Mutating a nanobody against a Streptomyces RidA family protein

The target is a RidA family protein from Streptomyces: MTAEVRKVVTGAPWEDQFGYSRAVRLPNGLVLVSGCTSVVGGQIAGGGPYEQAMNSFNVAFGALKQLDMGPEHVVRTRMYITHARDVDEVGRAHKELFDSVRPAASMIIVSGFVDPSLVVEVEVEAFRGDAA

The starting nanobody, numbered sequentially along its chain: QVQLVESGGGLVQVGGSLRLSCVVSGSSGFGGIIGWYRQAPGKRREMVADIYYNGDADYAGSVKGRFTISRDNAKKTSYLQMNNVKPEDTGVYYCRLESASSYWGQGTQVTVSS

Modelled complex:
């Protein structure tokens, strides 16, 4: 049985510049998705914390889909936010997306992100242990 | 409770156009991925198109260039614009809201006549 690591590479400039992938899938069925932020039409898009969280998770879901995974396979989420007052809106987005599977989750306040219009970044880990 | 209702199906001539709508109601269940699927008699349900909250879309190869999916997040509605329809597009069209769980509509019939 061949043990291969599968990767998602989107062609974004930072992937090549800093040497990372959008996501990786290990042979055992574990998937790690790099941090995702709000993107609309291929561009960083601001908006409120709920909208940014949804856009960010949807970027992660696109990567999962390329690795034969979906939101139902998410077992871990991390939500990084810049303002404590945004916890409830980001939490509401998370509950809306994941209440049926309830992954292990963290909400962490950070000093900022590389683009100042961003107030949310997320990362996910997914697992699918089927023999296929 | 999330409900999805499709509309806009009907009879359409080969080469014609039809626009399907999917309205999502209930509590805030519209943040997931919206998909359109179809099922022809005797076949399994197949993906036609899906669209992410941010508007990015993917299409099945058989409909790419002919169908366009869109969503209006404020109206909690997705649209499937079907252009240049073919007989093989005949079937029941379902919308799906996918988060960690999936929600399906009851479907709307599309029949392409020659």

All structures and binding outcomes here are computed predictions, not measurements.

In the binder, Tyr52 rests against the target's Asn58, Phe61 and Gly62, Ser99 against its Leu97, and Ala100 against its Phe98 and Val101. True or false: mutating tyrosine 52 to leucine, serine 99 to phenylalanine and alanine 100 to lysine strengthens predicted binding? False; it gets far weaker, and no reliable complex emerges. Any of the three could be responsible.

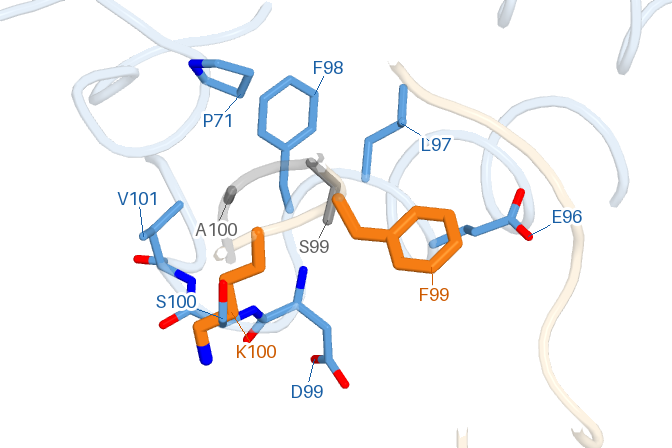
Alanine 100 to lysine and serine 99 to phenylalanine, overlaid on the earlier pose near target Leu97 and Phe98, with old side chains gray, new ones orange and target residues blue. These views use one predicted model apiece and draw its polar contacts as dashes; the text counts only contacts that most of the models share.

Binder Asp56 grazes target Gly41, while binder Glu98 sits near the target's similarly charged Glu72. Do aspartate 56 to tyrosine and glutamate 98 to leucine make a stronger or weaker binder? Stronger, by prediction, and this becomes the running best. Tyr56 lies against target Val40 and Gly41, and Leu98 against target Pro71. Added packing and relief of charge repulsion may both help.

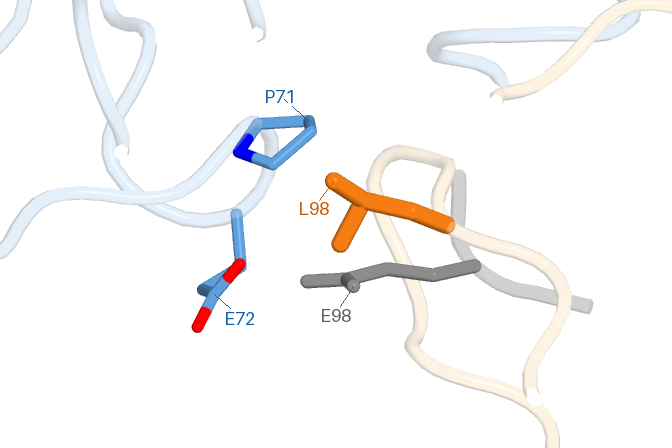
Glutamate 98 to leucine, beside target Pro71 and Glu72.

Binder Asp50 forms a salt bridge with target Lys65, Tyr52 now contacts target Val40 and Asn58, and Ser101 hydrogen-bonds to target Ser100. Do aspartate 50 to asparagine, tyrosine 52 to glutamine and serine 101 to threonine improve affinity? No, predicted affinity is far poorer, with no dependable pose. Losing a charge pair and an aromatic ring together may be too costly.

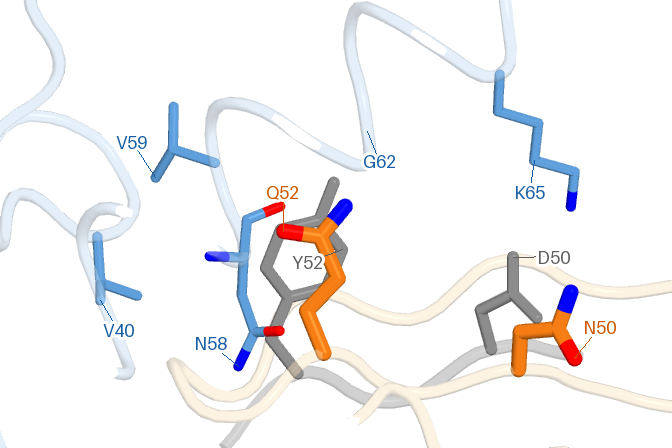
Tyrosine 52 to glutamine and aspartate 50 to asparagine, near target Asn58 and Lys65.

Binder Gly32, in CDR1, brushes target Asn58 and Leu97, which binder Tyr52 and Ser99 respectively contact. True or false: glycine 32 to isoleucine, tyrosine 52 to arginine and serine 99 to alanine strengthen binding? False; modelled binding is much weaker. The mutant cannot be placed confidently, so contacts offer no explanation.

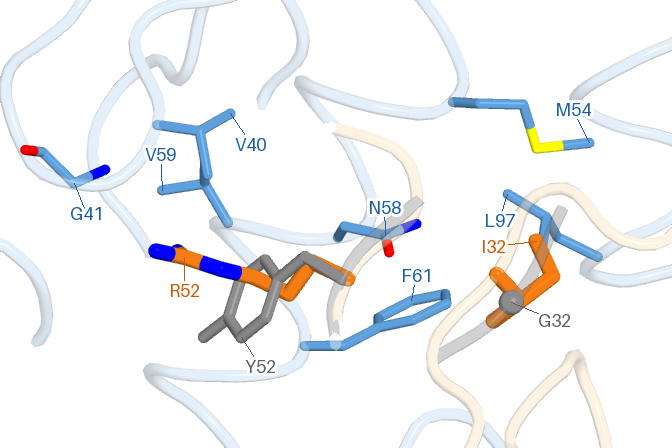
Tyrosine 52 to arginine and glycine 32 to isoleucine, overlaid on the earlier pose near target Asn58 and Leu97.

Binder Gly29 skims target Glu96, Asn54 meets target Val40 and Ala45, and Ala100 meets target Phe98 and Val101. Is a mutant with glycine 29, asparagine 54 and alanine 100 all changed to serine stronger or weaker? It is predicted to be stronger, and all three carry forward. Ser29 hydrogen-bonds to target Glu96, Ser54 through its backbone to target Asn55, and Ser100 to the target's own Ser100. Binder Leu98 also reaches target Lys65. Small polar residues seem to suit these polar neighbours, though none earns individual credit.

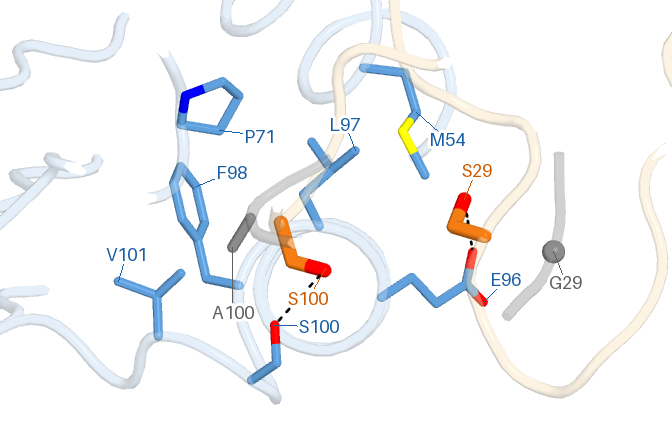
Alanine 100 to serine and glycine 29 to serine, near target Glu96, Leu97 and Ser100.

Binder Ser101, in CDR3, now only grazes target Glu72. Does serine 101 to glycine give better affinity? Yes, computed affinity improves, making this the running best. The glycine itself makes little contact. Binder Ser100 trades a hydrogen bond to target Ser100 for bonds to the backbone of target Glu96 and Leu97, and binder Ser102 gains a backbone bond to target Glu72. Glycine's flexibility probably lets its neighbours settle.

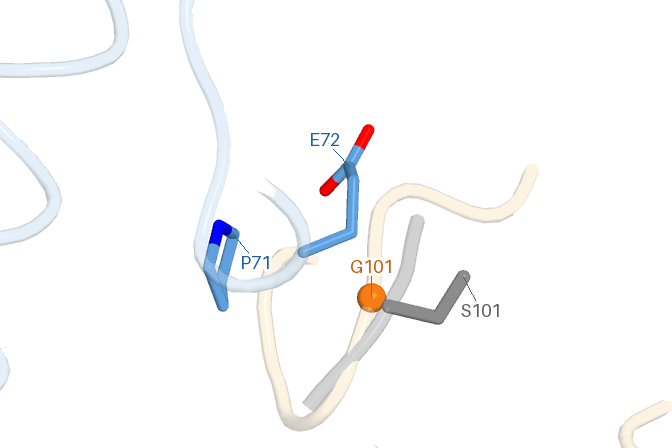
Serine 101 to glycine, beside target Pro71 and Glu72.

Binder Ser29 leans on target Glu96 and Tyr52 on target Val40 and Asn58, while Ser102 bonds to target Glu72. True or false: serine 29 to asparagine, tyrosine 52 to serine and serine 102 to histidine strengthen binding? False; predicted binding falls sharply, leaving no trustworthy pose. Removal of Tyr52 is again a suspect.

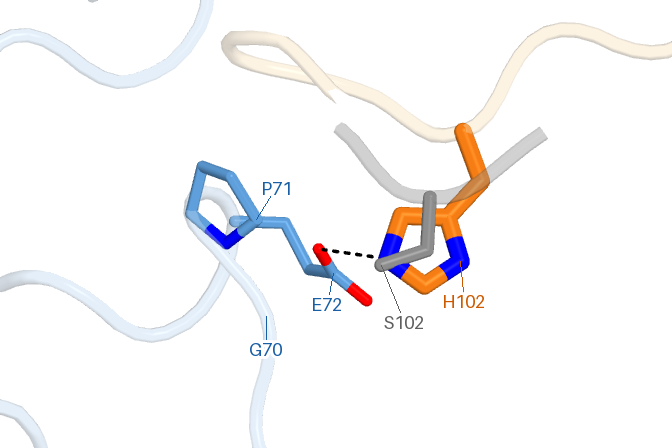
Serine 102 to histidine, near target Gly70, Pro71 and Glu72.

Binder Asp50 pairs with target Lys65, and Leu98 nestles against that lysine and target Pro71. Do aspartate 50 to proline and leucine 98 to isoleucine make binding stronger or weaker? Far weaker in the prediction, with no settled arrangement. Proline removes the charge and may distort the strand, while isoleucine's branching may fit poorly.

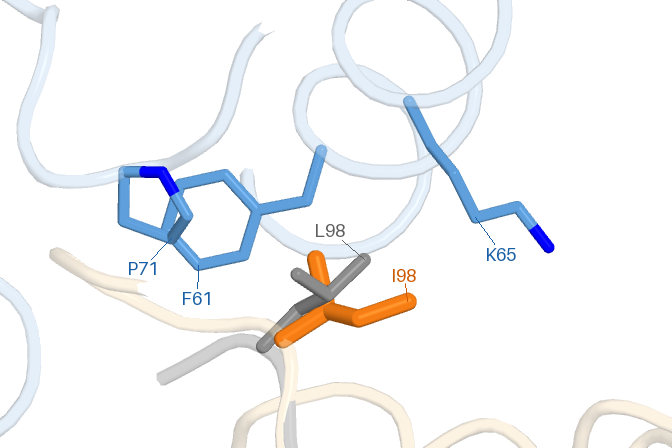
Leucine 98 to isoleucine, overlaid on the earlier pose near target Lys65 and Pro71.

Binder Gly32 lightly touches target Asn58, Phe61 and Leu97. Does glycine 32 to asparagine improve affinity? No, expected affinity is far poorer. Asn32 adds little contact, and binder Ser100 loses its bonds to the backbone of target Glu96 and Leu97. Target Lys65 gains a hydrogen bond from binder Tyr37 but sits near the binder's positive Arg96. A side chain here apparently shifts the whole interface.

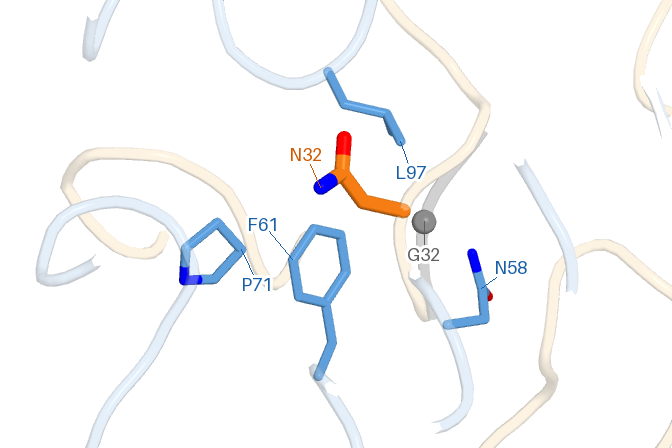
Glycine 32 to asparagine, among target Asn58, Phe61 and Leu97.

Binder Tyr52 contacts target Val40 and Asn58, Ser54 bonds to target Asn55, and Ser100 to the backbone of target Glu96 and Leu97. True or false: tyrosine 52 to glycine, serine 54 to aspartate and serine 100 to threonine strengthen binding? False; computed binding is far weaker, without a credible pose. Deleting the ring may leave a gap, though the other mutations could contribute.

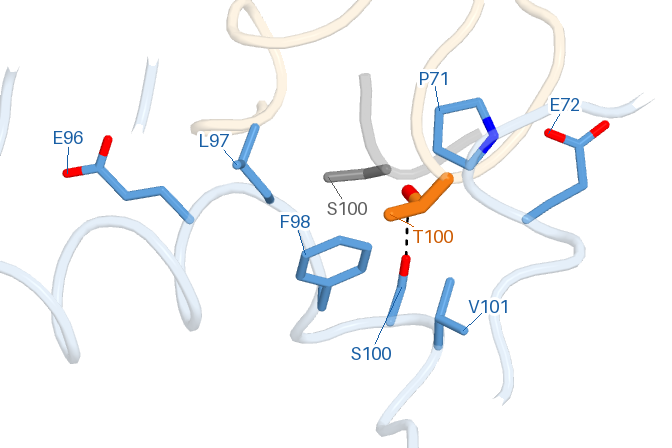
Serine 100 to threonine, near target Glu96, Leu97 and Ser100.

Binder Ser29 rests on target Glu96, and Gly101 skims target Pro71 and Glu72. Is the mutant with serine 29 to arginine and glycine 101 to aspartate stronger or weaker? Much weaker, as modelled. Arg29 forms salt bridges with target Glu51 and Glu89 but approaches target Arg92, and Asp101 bonds to target Ser100. Meanwhile binder Ile33, Leu98 and Ser100 lose contacts with target Phe61, Lys65 and Glu96, respectively. The new interactions seem to come at the expense of the central fit.

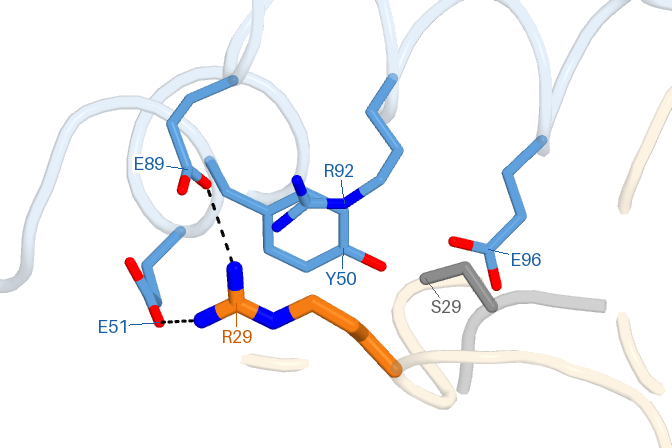
Serine 29 to arginine near target Glu51, Glu89 and Arg92, with the old binder overlaid on the new pose.

Binder Leu98 touches target Lys65 and Pro71, while Tyr103 scarcely reaches target Ser100. Do leucine 98 to alanine and tyrosine 103 to tryptophan improve affinity? No, predicted affinity is poorer. Trp103 stays peripheral, and Ala98 keeps only the proline contact. Lost packing against target Lys65 is the likelier cause, even though binder Tyr37 gains a hydrogen bond there.

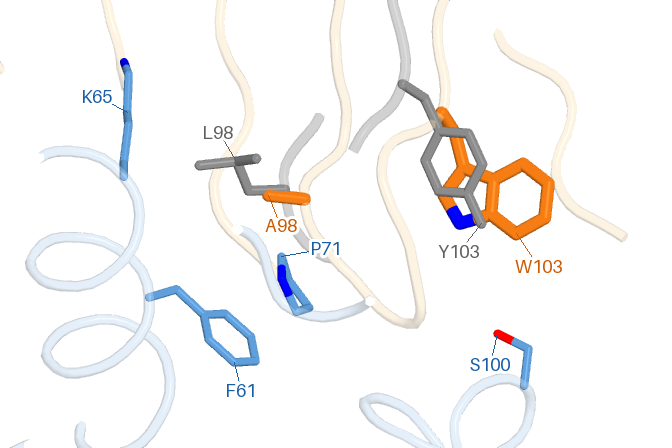
Leucine 98 to alanine and tyrosine 103 to tryptophan, near target Lys65, Pro71 and Ser100.

Binder Ser54 bonds to target Asn55, and Ser99 brushes target Pro71 and Leu97. True or false: serine 54 to valine and serine 99 to tryptophan strengthen binding? False; predicted binding drops steeply. No reliable pose shows why, but tryptophan may crowd CDR3.

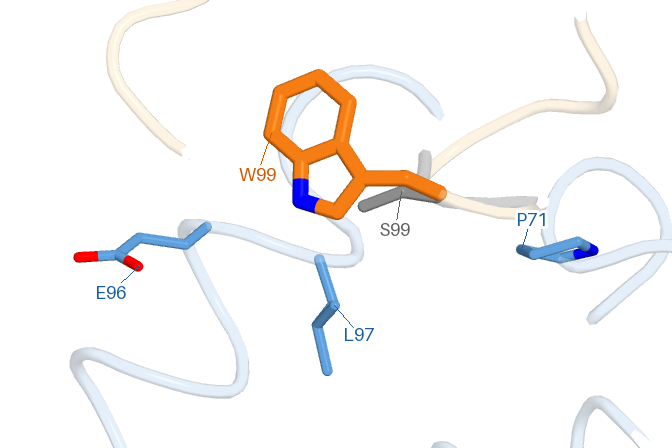
Serine 99 to tryptophan, near target Pro71, Glu96 and Leu97.

Binder Gly32 and Ser99 both graze target Leu97, while Leu98 lies against target Lys65 and Pro71. Do glycine 32 to aspartate, leucine 98 to alanine and serine 99 to tyrosine give a stronger or weaker binder? Far weaker, by computation, and its placement is uncertain. Crowding and lost packing are both plausible.

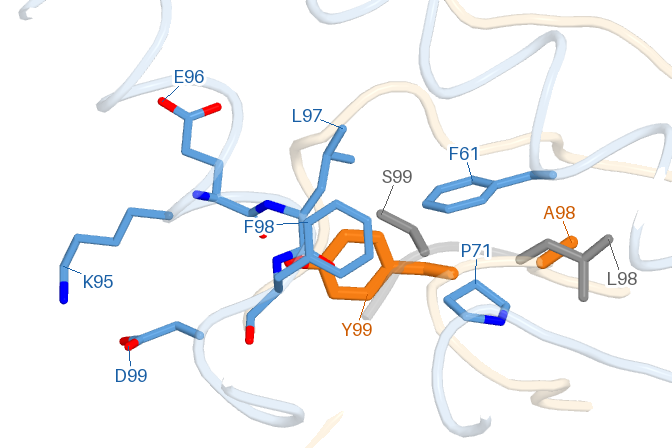
Leucine 98 to alanine and serine 99 to tyrosine, overlaid on the earlier pose near target Pro71 and Leu97.

Does glycine 32 to lysine alone, where the binder skims target Asn58, Phe61 and Leu97, improve affinity? No, modelled affinity is far poorer, with no convincing complex. There is probably no room for a long, charged side chain.

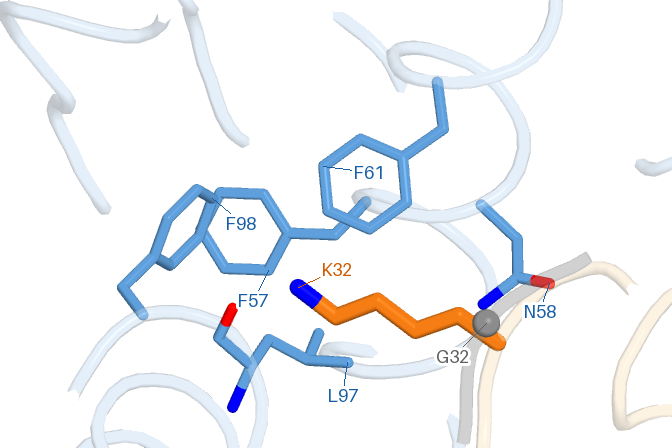
Glycine 32 to lysine, overlaid on the earlier pose near target Asn58, Phe61 and Leu97.

True or false: glycine 32 to aspartate alone, facing those same target residues, strengthens binding? False; predicted binding is far weaker and the pose unresolved. Neutral, positive and negative replacements all fare badly, which suggests a limit of space or backbone shape rather than charge.

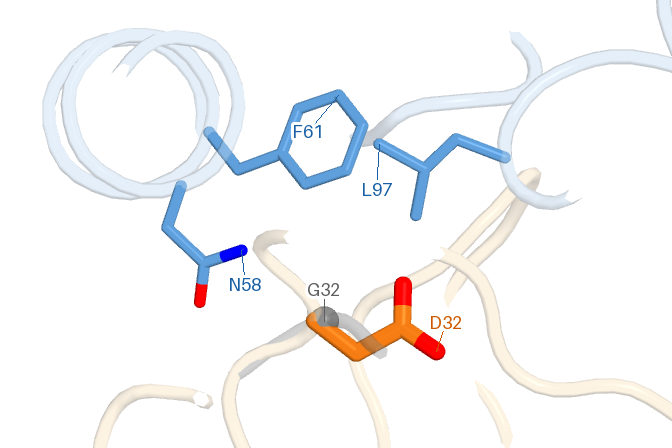
Glycine 32 to aspartate, overlaid on the earlier pose near target Asn58, Phe61 and Leu97.

Binder Tyr52 sits against target Val40 and Asn58, while Ser99 and Gly101 lightly touch target Pro71. Is the mutant with tyrosine 52 to serine, serine 99 to methionine and glycine 101 to tryptophan stronger or weaker? Far weaker in the prediction, with no secure placement. Losing the tyrosine ring and the flexible glycine could both matter.

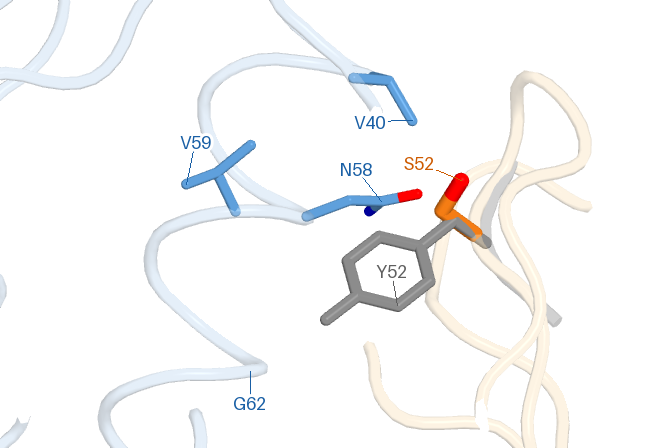
Tyrosine 52 to serine, near target Val40, Asn58 and Gly62.

The best design overall, predicted to bind far better than the start, carries Ser29, Ser54, Tyr56, Leu98, Ser100 and Gly101: QVQLVESGGGLVQVGGSLRLSCVVSGSSSFGGIIGWYRQAPGKRREMVADIYYSGYADYAGSVKGRFTISRDNAKKTSYLQMNNVKPEDTGVYYCRLLSSGSYWGQGTQVTVSS

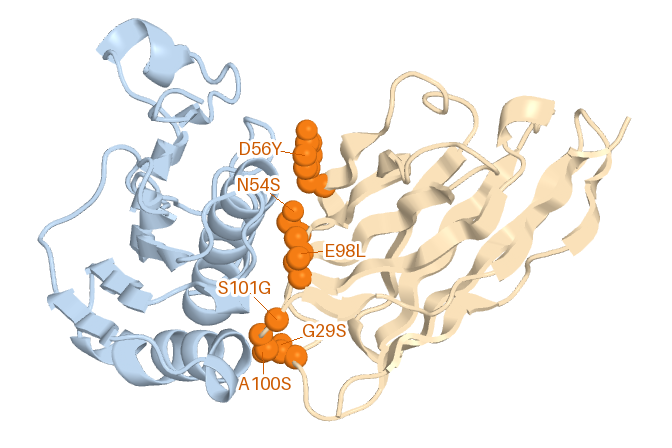
The final complex, with the target pale blue, the binder pale orange and the mutated side chains as orange spheres.

So what does this target want? In the binder's CDR2, the predictions favor aromatic rings at 52 and 56 against target Val40, and an acid at 50 facing target Lys65, although none was changed alone. Binder Gly31, Ile33 and Tyr53, never varied, gather around target Asn58. In CDR3, they favor leucine at 98 against target Lys65 and Pro71, then a flexible glycine at 101 between serines that hydrogen-bond to target Glu72 and the backbone of target Glu96 and Leu97. Small polar residues also appear to suit binder positions 29 and 54.

The predictions argue most directly against adding a side chain at binder position 32. With less certainty, because the mutations came in groups, they also discourage replacing the binder's Tyr52 or Asp50, shrinking its Leu98, and putting bulky residues at its position 99.